# Shaping a nanobody against an XRE family regulator

The target is an XRE family transcriptional regulator from Comamonas terrigena: MAAVPKVKPNPEVVLSKATLNAAMQLGLNNAELAKVLGISEPSISRIASGSRHIDPHSREGQTALILVRIFRALDLLVGGDSSARNAWMTSHNKVIASVPKAAIQTVPGLVHTIDYLDGMKGAA

The starting binder is a nanobody: QVQLQESGGGLVQPGGSLRLSCAASGTISDVSILGWYRQAPGKERELVASILDERFSDYAESVEGRFTISRDNVKNTLYLQMNSLKPEDTAMYYCRDSITDSWGQGTQVTVSS

Computed backbone of the complex, before any changes:
């Protein structure tokens, strides 16, 4: 069987860095980030230490990209105000019908949250 | 789909510098992971540098300290500043958007005396 040419794992490092930054800025602890990405807490610790990276084409990579988008959209909406960002994440949102921090820990809630934020950019 | 076009390649002496550009057109994701790859004759294509946003970058060990990846979001352009070039840097250089899996057609860099 002929070997398929290998494409080395690429952009994994930059996605890992961006994901950890987004989680920190959104106020997620490792347990919450693990739920967002659908992986174990030990896996989060390995990503944080640099011994594992997030593949953008994997399932957890796709959810990580959405999380980064949520942070960027929210940060733009609140003008970089970390206090306002935290308040938004921890307050019940009538349209999302949940607390965003909890909502993003499920795939439907994660997608609903980014859809809401994208809609807010268009409504501006 | 994003369309990518590289430029800036050429022939340069060892120790010289080149700056590659990659112009992007079409729809680009709010979050994109852009990178420079290279392929020398008879070798596999390899990642040289990658960047997410303007803040998160990483480099292959062989180019660390010599190459700088950067992105201009206003011009929608990706750059690779290549300093202290060596003959082993000779390759076709490609830019790629990892989200859309889009590639440019490449620009040749040749380092020889």
């Amino acid at each position: 069987m002929a070997a398929v040419p290998k494409v080395k794992p690429n952009p994994e490092v930059v996605l890992s860095k961006a994901t950890l930054n987004a989680a920190m800025q959104l106020g997620l602890n490792n347990a919450e980030l693990a739920k967002v990405l659908g992986i174990s807490e030990p896996s989060i610790s390995r990503i944080a230490s640099g011994s594992r990276h997030i593949d953008p084409h994997s399932r957890e990579g796709q959810t990580a990209l959405i999380l980064v988008r949520i942070f960027r959209a929210l940060d733009l909406l609140v003008g970089g105000d970390s206090s306002a960002r935290n308040a938004w994440m921890t307050s019940h949102n009538k349209v999302i019908a949940s607390v965003p921090k909890a909502a993003i820990q499920t795939v439907p809630g994660l997608v609903h949250t980014i859809d809401y934020l994208d809609g807010m950019k268009g409504a501006a | 789909q994003v369309q990518l076009q590289e430029s800036g390649g050429g022939l340069v002496q060892p120790g010289g510098s080149l700056r590659l550009s990659c112009a992007a057109s079409g729809t680009i994701s709010d979050v994109s992971i852009l990178g420079w790859y290279r392929q020398a004759p008879g070798k596999e294509r390899e990642l040289v540098a990658s960047i997410l946003d303007e803040r998160f970058s990483d480099y292959a060990e062989s180019v660390e300290g010599r190459f700088t990846i950067s992105r201009d979001n206003v011009k929608n352009t990706l750059y690779l500043q290549m300093n202290s070039l060596k003959p082993e840097d000779t390759a076709m250089y490609y830019c790629r958007d990892s989200i859309t899996d889009s590639w440019g057609q490449g620009t040749q860099v040749t380092v020889s005396s």

The site is mostly helical. Target residues P11, V14, L15, A18, L65 and V68 offer a hydrophobic surface, accompanied by the positive charges of K17, R69 and R72. The nanobody reaches it with all three binding loops (CDR1, CDR2 and CDR3) and some framework. Numbering runs sequentially along each chain, without an antibody scheme.

All structures and outcomes here come from computation, and none from experiment. Each design mutates the working design, the best found up to that point, and is compared with it.

## Design 1: D58K

What happens when a charge in the binder's CDR2 is reversed?

Result: Predicted affinity is far lower. D58 rests against target V13, whereas the mutant cannot be placed reliably. Repulsion from nearby target K17 may contribute.

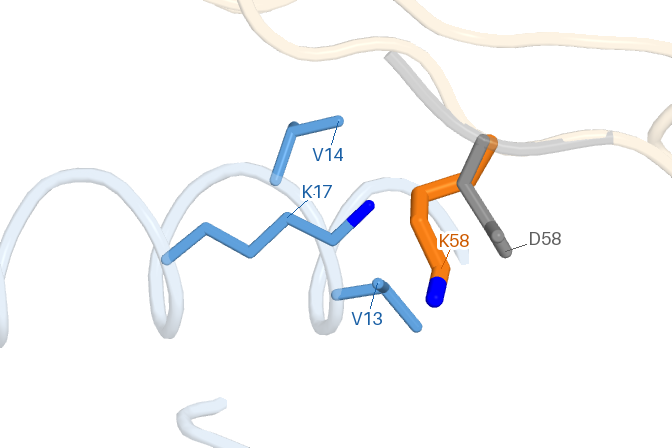
D58K overlaid on the earlier pose, with the old side chain gray, the new one orange and target V13, V14 and K17 blue. Only one of the repeated predictions is pictured each time, with dashes for its possible hydrogen bonds; the discussion ignores those that don't recur across predictions.

## Design 2: I33Y and S57M

How do larger side chains fare in CDR1 and CDR2 together?

Result: The design ranks far worse, with no dependable binding geometry. I33 normally nestles among target P11, V14, L15 and P56, while S57 makes a backbone hydrogen bond with target K17. Tyrosine may be too bulky, but either mutation could be responsible.

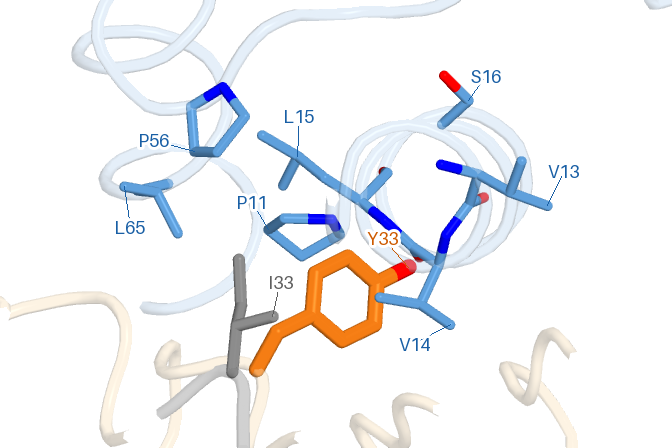
I33Y overlaid on the earlier pose, near target P11, V14, L15 and P56.

## Design 3: I33T

What about a smaller, polar threonine at that CDR1 position?

Result: I33T is predicted to impair binding severely, leaving the pose uncertain. Threonine keeps isoleucine's branching but offers less nonpolar surface, which the target patch around V14 and L15 probably needs.

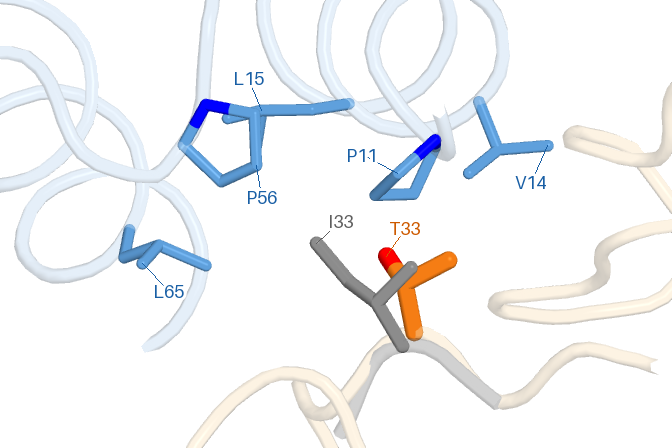
I33T overlaid on the earlier pose, beside target P11, V14, L15 and P56.

## Design 4: F56Y and S57R

What follows from adding a hydroxyl and a positive charge to CDR2?

Result: The modelled interaction gets much weaker, and no convincing pose emerges. F56 originally lies against target K17, A18 and N21. The hydroxyl may fit poorly there, or arginine may repel K17; the pair cannot separate these possibilities.

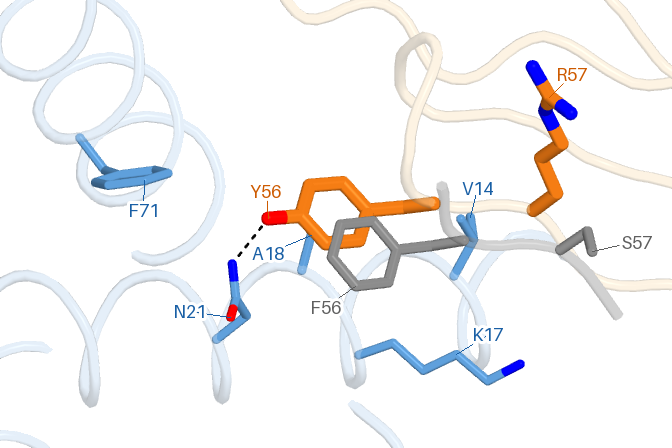
F56Y and S57R with target K17, A18, N21 and F71.

## Design 5: F56V and S98P

How does the binder respond to valine in CDR2 and proline in CDR3?

Result: The pair is predicted to destabilize the complex greatly, and its geometry is unresolved. Valine removes the ring that meets target A18 and N21. Proline constrains the backbone where S98 touches target P11 and hydrogen-bonds to target H57. Either change might matter.

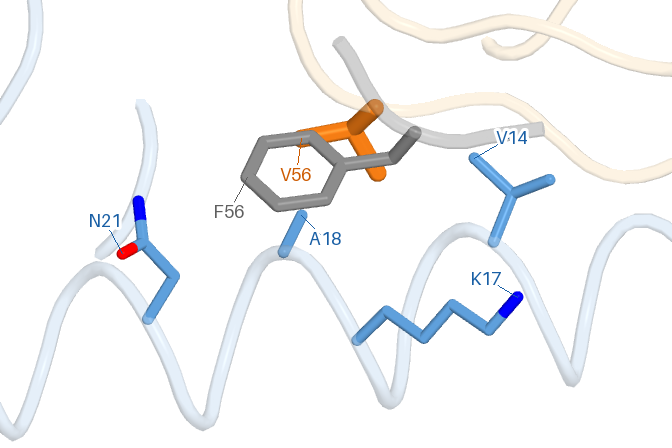
F56V with target V14, K17, A18 and N21.

## Design 6: I99E

Does trading a hydrophobic CDR3 residue for an acid matter?

Result: Predicted affinity is about unchanged, so the starting sequence remains the working design. I99 contacts target L65, whereas E99 only grazes target H57. Elsewhere, binder L47 gains target P11 and binder V31 loses target V68. The isoleucine's contact appears dispensable.

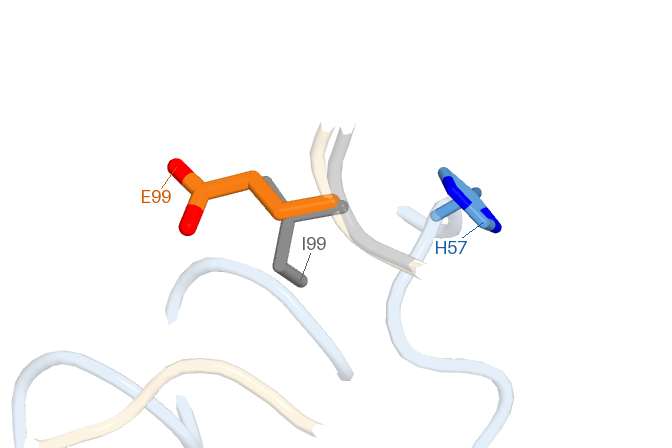
I99E near target H57, with the old binder overlaid on the new pose.

## Design 7: L52I

What does moving a side-chain branch in CDR2 do?

Result: The modelled interaction gets stronger, and L52I enters the working design. Both isomers touch target V14, L15 and A18. However, binder S50 now meets target V14 and binder E54 forms a salt bridge with target R72, while binder I99 leaves target L65. Branching nearer the backbone may seat the loop more favorably.

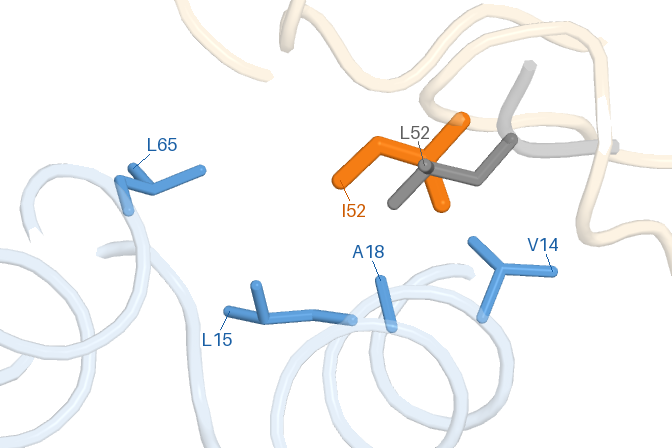
L52I among target V14, L15, A18 and L65.

## Design 8: V31E

How does a negative charge in place of this CDR1 valine fare?

Result: It ranks far worse. V31 touches target L65, V68 and R69; E31 keeps R69 and pairs with target R72. The pose shifts, separating binder S50 from target V14 and binder I52 from target L15. The lost packing seems to outweigh the salt bridge.

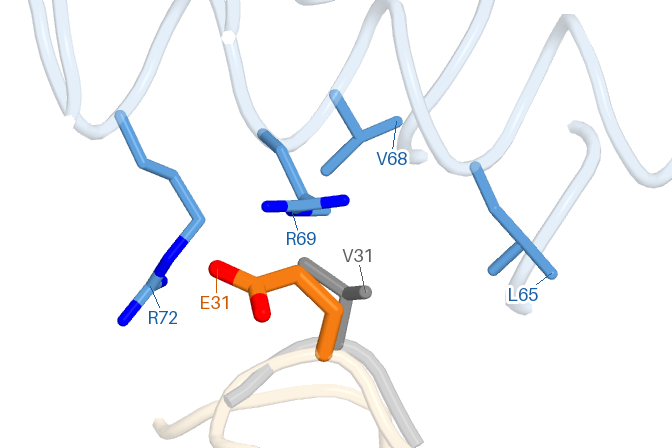
V31E with target L65, V68, R69 and R72.

## Design 9: F56D

What if a small acid replaces the aromatic ring in CDR2?

Result: Predicted affinity falls sharply, and the binder has no trustworthy placement. Aspartate could in principle pair with target K17, but it probably cannot replace the ring's broad contact with target K17, A18 and N21.

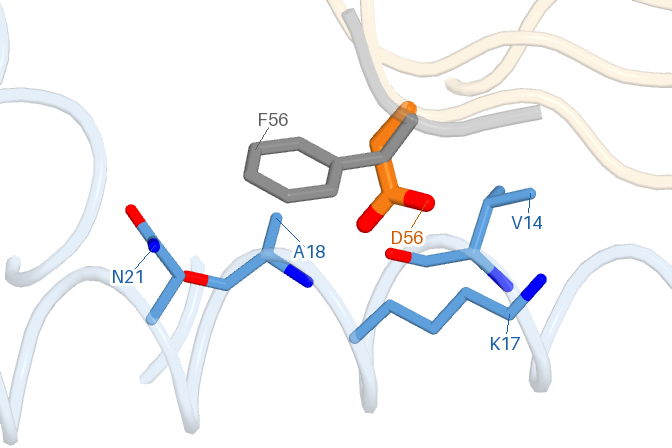
F56D overlaid on the earlier pose, beside target K17, A18 and N21.

## Design 10: S50Y and S98H

What happens when serines in CDR2 and CDR3 become aromatic?

Result: The modelled interaction is much weaker, with no well-defined pose. S50 sits against target V14, and S98 has its backbone hydrogen bond with target H57. Either ring might crowd the interface.

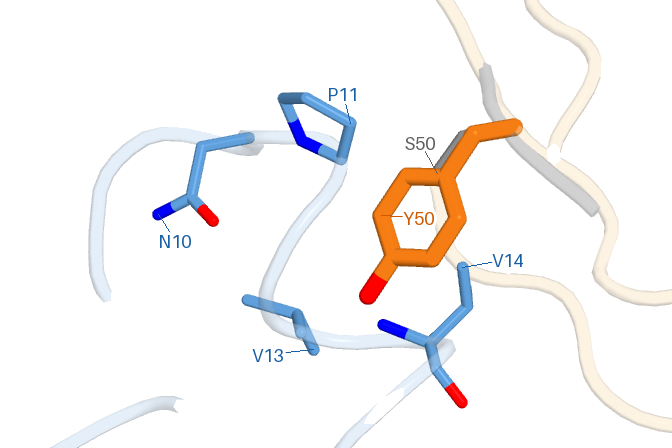
S50Y overlaid on the earlier pose, near target N10, P11, V13 and V14.

## Design 11: S98V

What does valine do in place of the CDR3 serine?

Result: S98V is predicted to stabilize the complex and is carried forward. V98 retains the backbone hydrogen bond with target H57 and touches target P11, which serine no longer does after L52I. A compact nonpolar group plausibly suits the proline ring.

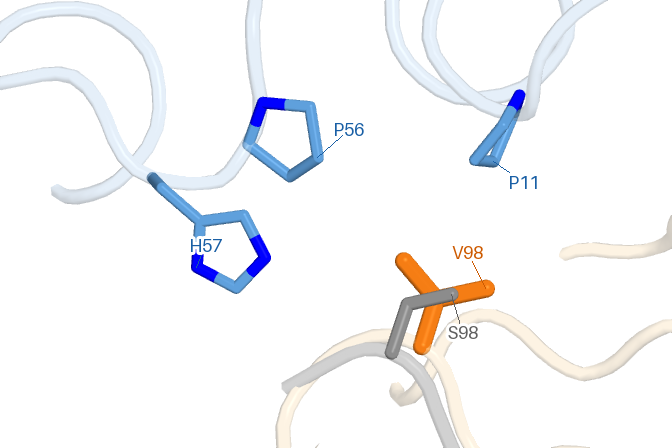
S98V with target P11, P56 and H57.

## Design 12: V31E

How does this CDR1 glutamate behave with V98 present?

Result: Predicted affinity is lower. V31 contacts target V68 and R69, whereas E31 lies along target R69 and R72, forming a salt bridge with the latter. The charge pair apparently does not repay the loss of V68.

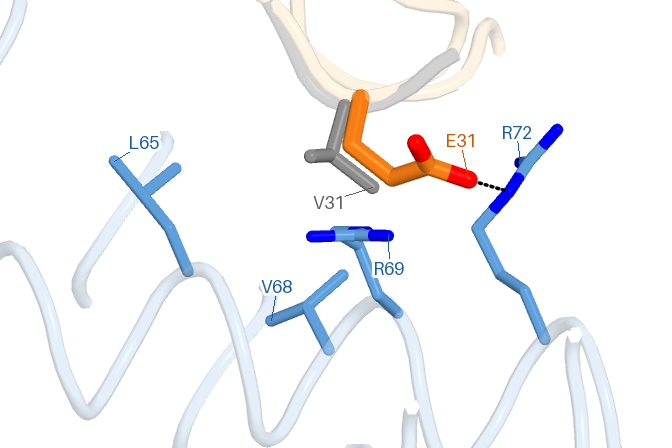
V31E beside target V68, R69 and R72.

## Design 13: F56W and D58S

What comes of enlarging CDR2's ring while removing a nearby acid?

Result: The design ranks far worse and cannot be positioned with confidence. In the working design, D58 touches target V13 and forms a salt bridge with target K17. Serine forfeits that charge, and tryptophan may overfill the space by target A18, but their effects are not separated.

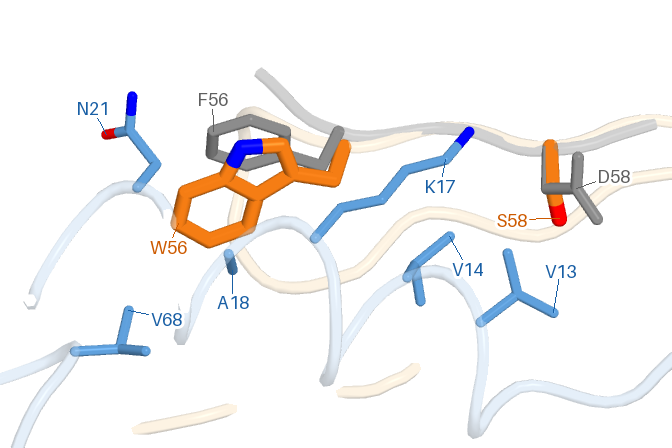
F56W and D58S overlaid on the earlier pose, near target V13, K17, A18 and N21.

## Design 14: V31D

How does a shorter acid fare in CDR1?

Result: V31D is predicted to impair binding. D31 forms a salt bridge with target R69 but gives up valine's contact with target V68, again suggesting that covering this hydrophobic residue matters.

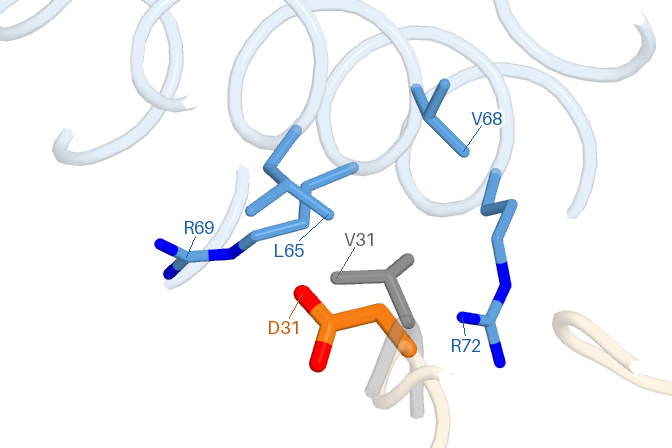
V31D with target V68, R69 and R72.

## Design 15: D53L

What if a CDR2 acid becomes hydrophobic?

Result: The design ranks about the same and is not adopted. D53's salt bridge with target R72 gives way to leucine contacts with target V68 and R72. Binder D30 now pairs with R72, while binder I52 loses target L15. Gains and losses seem to cancel.

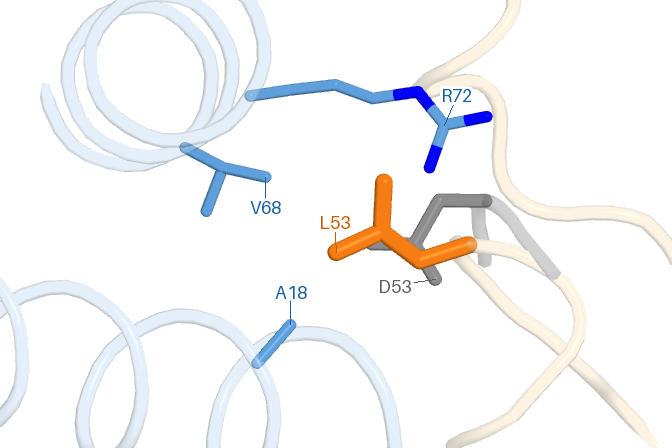
D53L with target A18, V68 and R72.

## Design 16: V31E and D53L

What happens when these CDR1 and CDR2 mutations are combined?

Result: Predicted affinity is higher, and both join the working design. E31 forms a salt bridge with target R69, while L53 gives up aspartate's charge pairing and lies against target V68 and R72. Binder I33 and I52 gain target L65, and binder D30 reaches R69, although I52 loses target A18 and binder F56 loses target K17.

On the same background, V31E alone ranks worse and D53L alone is neutral. A reasonable inference is that leucine takes over covering V68, freeing position 31 to carry a charge.

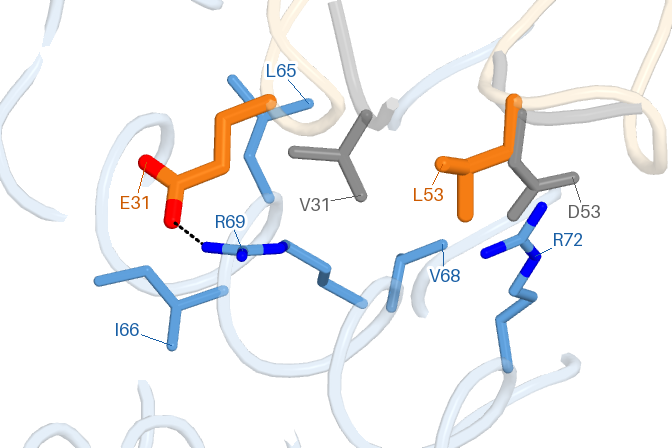
V31E and D53L near target L65, V68, R69 and R72, with the old binder overlaid on the new pose.

## Design 17: E54Y

How does tyrosine compare with the glutamate in CDR2?

Result: The modelled interaction gets far weaker. Y54 still touches target R72 but cannot form E54's salt bridge. Binder I33 and I52 also leave target L65, meeting target V14 and A18 respectively. Contact with the arginine seems a poor substitute for charge pairing.

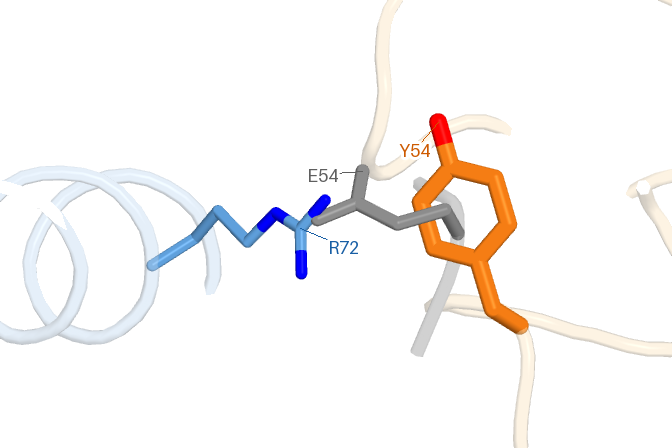
E54Y beside target R72.

## Design 18: E54P

And what does proline do at that position?

Result: E54P is predicted to destabilize the complex greatly. The salt bridge from position 54 disappears, and proline makes no lasting contact with the target. Binder E31 switches from target R69 to R72, and binder I33 loses target L65. Both replacements for E54 remove its charge, the likeliest shared cause.

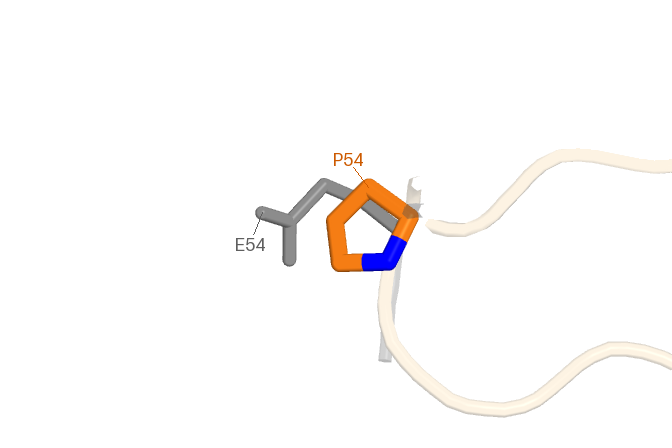
E54P with the old binder overlaid on the new pose and no target residue close enough to draw.

## The final design

Design 16 is the best overall, carrying V31E, L52I, D53L and S98V. It ranks far better than the start, and its interface is predicted with confidence.

Its sequence is: QVQLQESGGGLVQPGGSLRLSCAASGTISDESILGWYRQAPGKERELVASIILERFSDYAESVEGRFTISRDNVKNTLYLQMNSLKPEDTAMYYCRDVITDSWGQGTQVTVSS

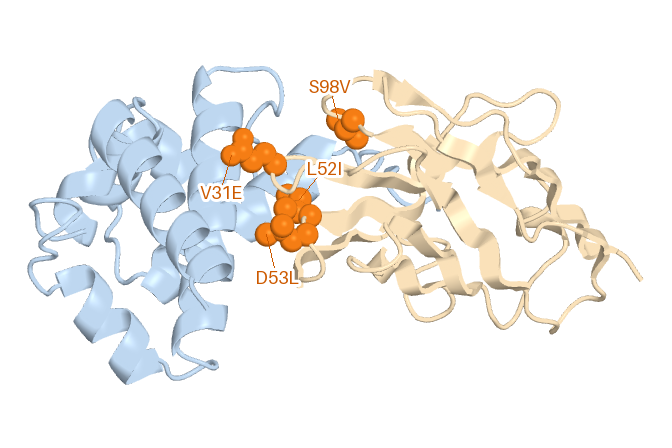
The whole final complex, with the target pale blue, the binder pale orange and side chains that differ from the start as orange spheres.

## What this target wants

The predictions favor a closely fitted hydrophobic center. Binder I33 and I52 cover the target surface around L15 and L65, binder L53 covers target V68, and binder F56 meets target A18, N21, V68 and F71. In CDR3, a compact V98 touches target P11 while keeping the backbone hydrogen bond with target H57. Position 99 appears more tolerant.

Around that center, they favor acids on the binder: E54 for target R72, D58 near target V13 and K17, and E31 for target R69, provided L53 accompanies it.

They disfavor a small polar residue at binder position 33 or 56, a positive charge at 58, and loss of the acid at 54. Larger rings at 33, 50, 56 and 98 are suspect too, though tested only alongside other mutations. Overall, a new salt bridge is predicted to help when the hydrophobic surface beside it stays covered.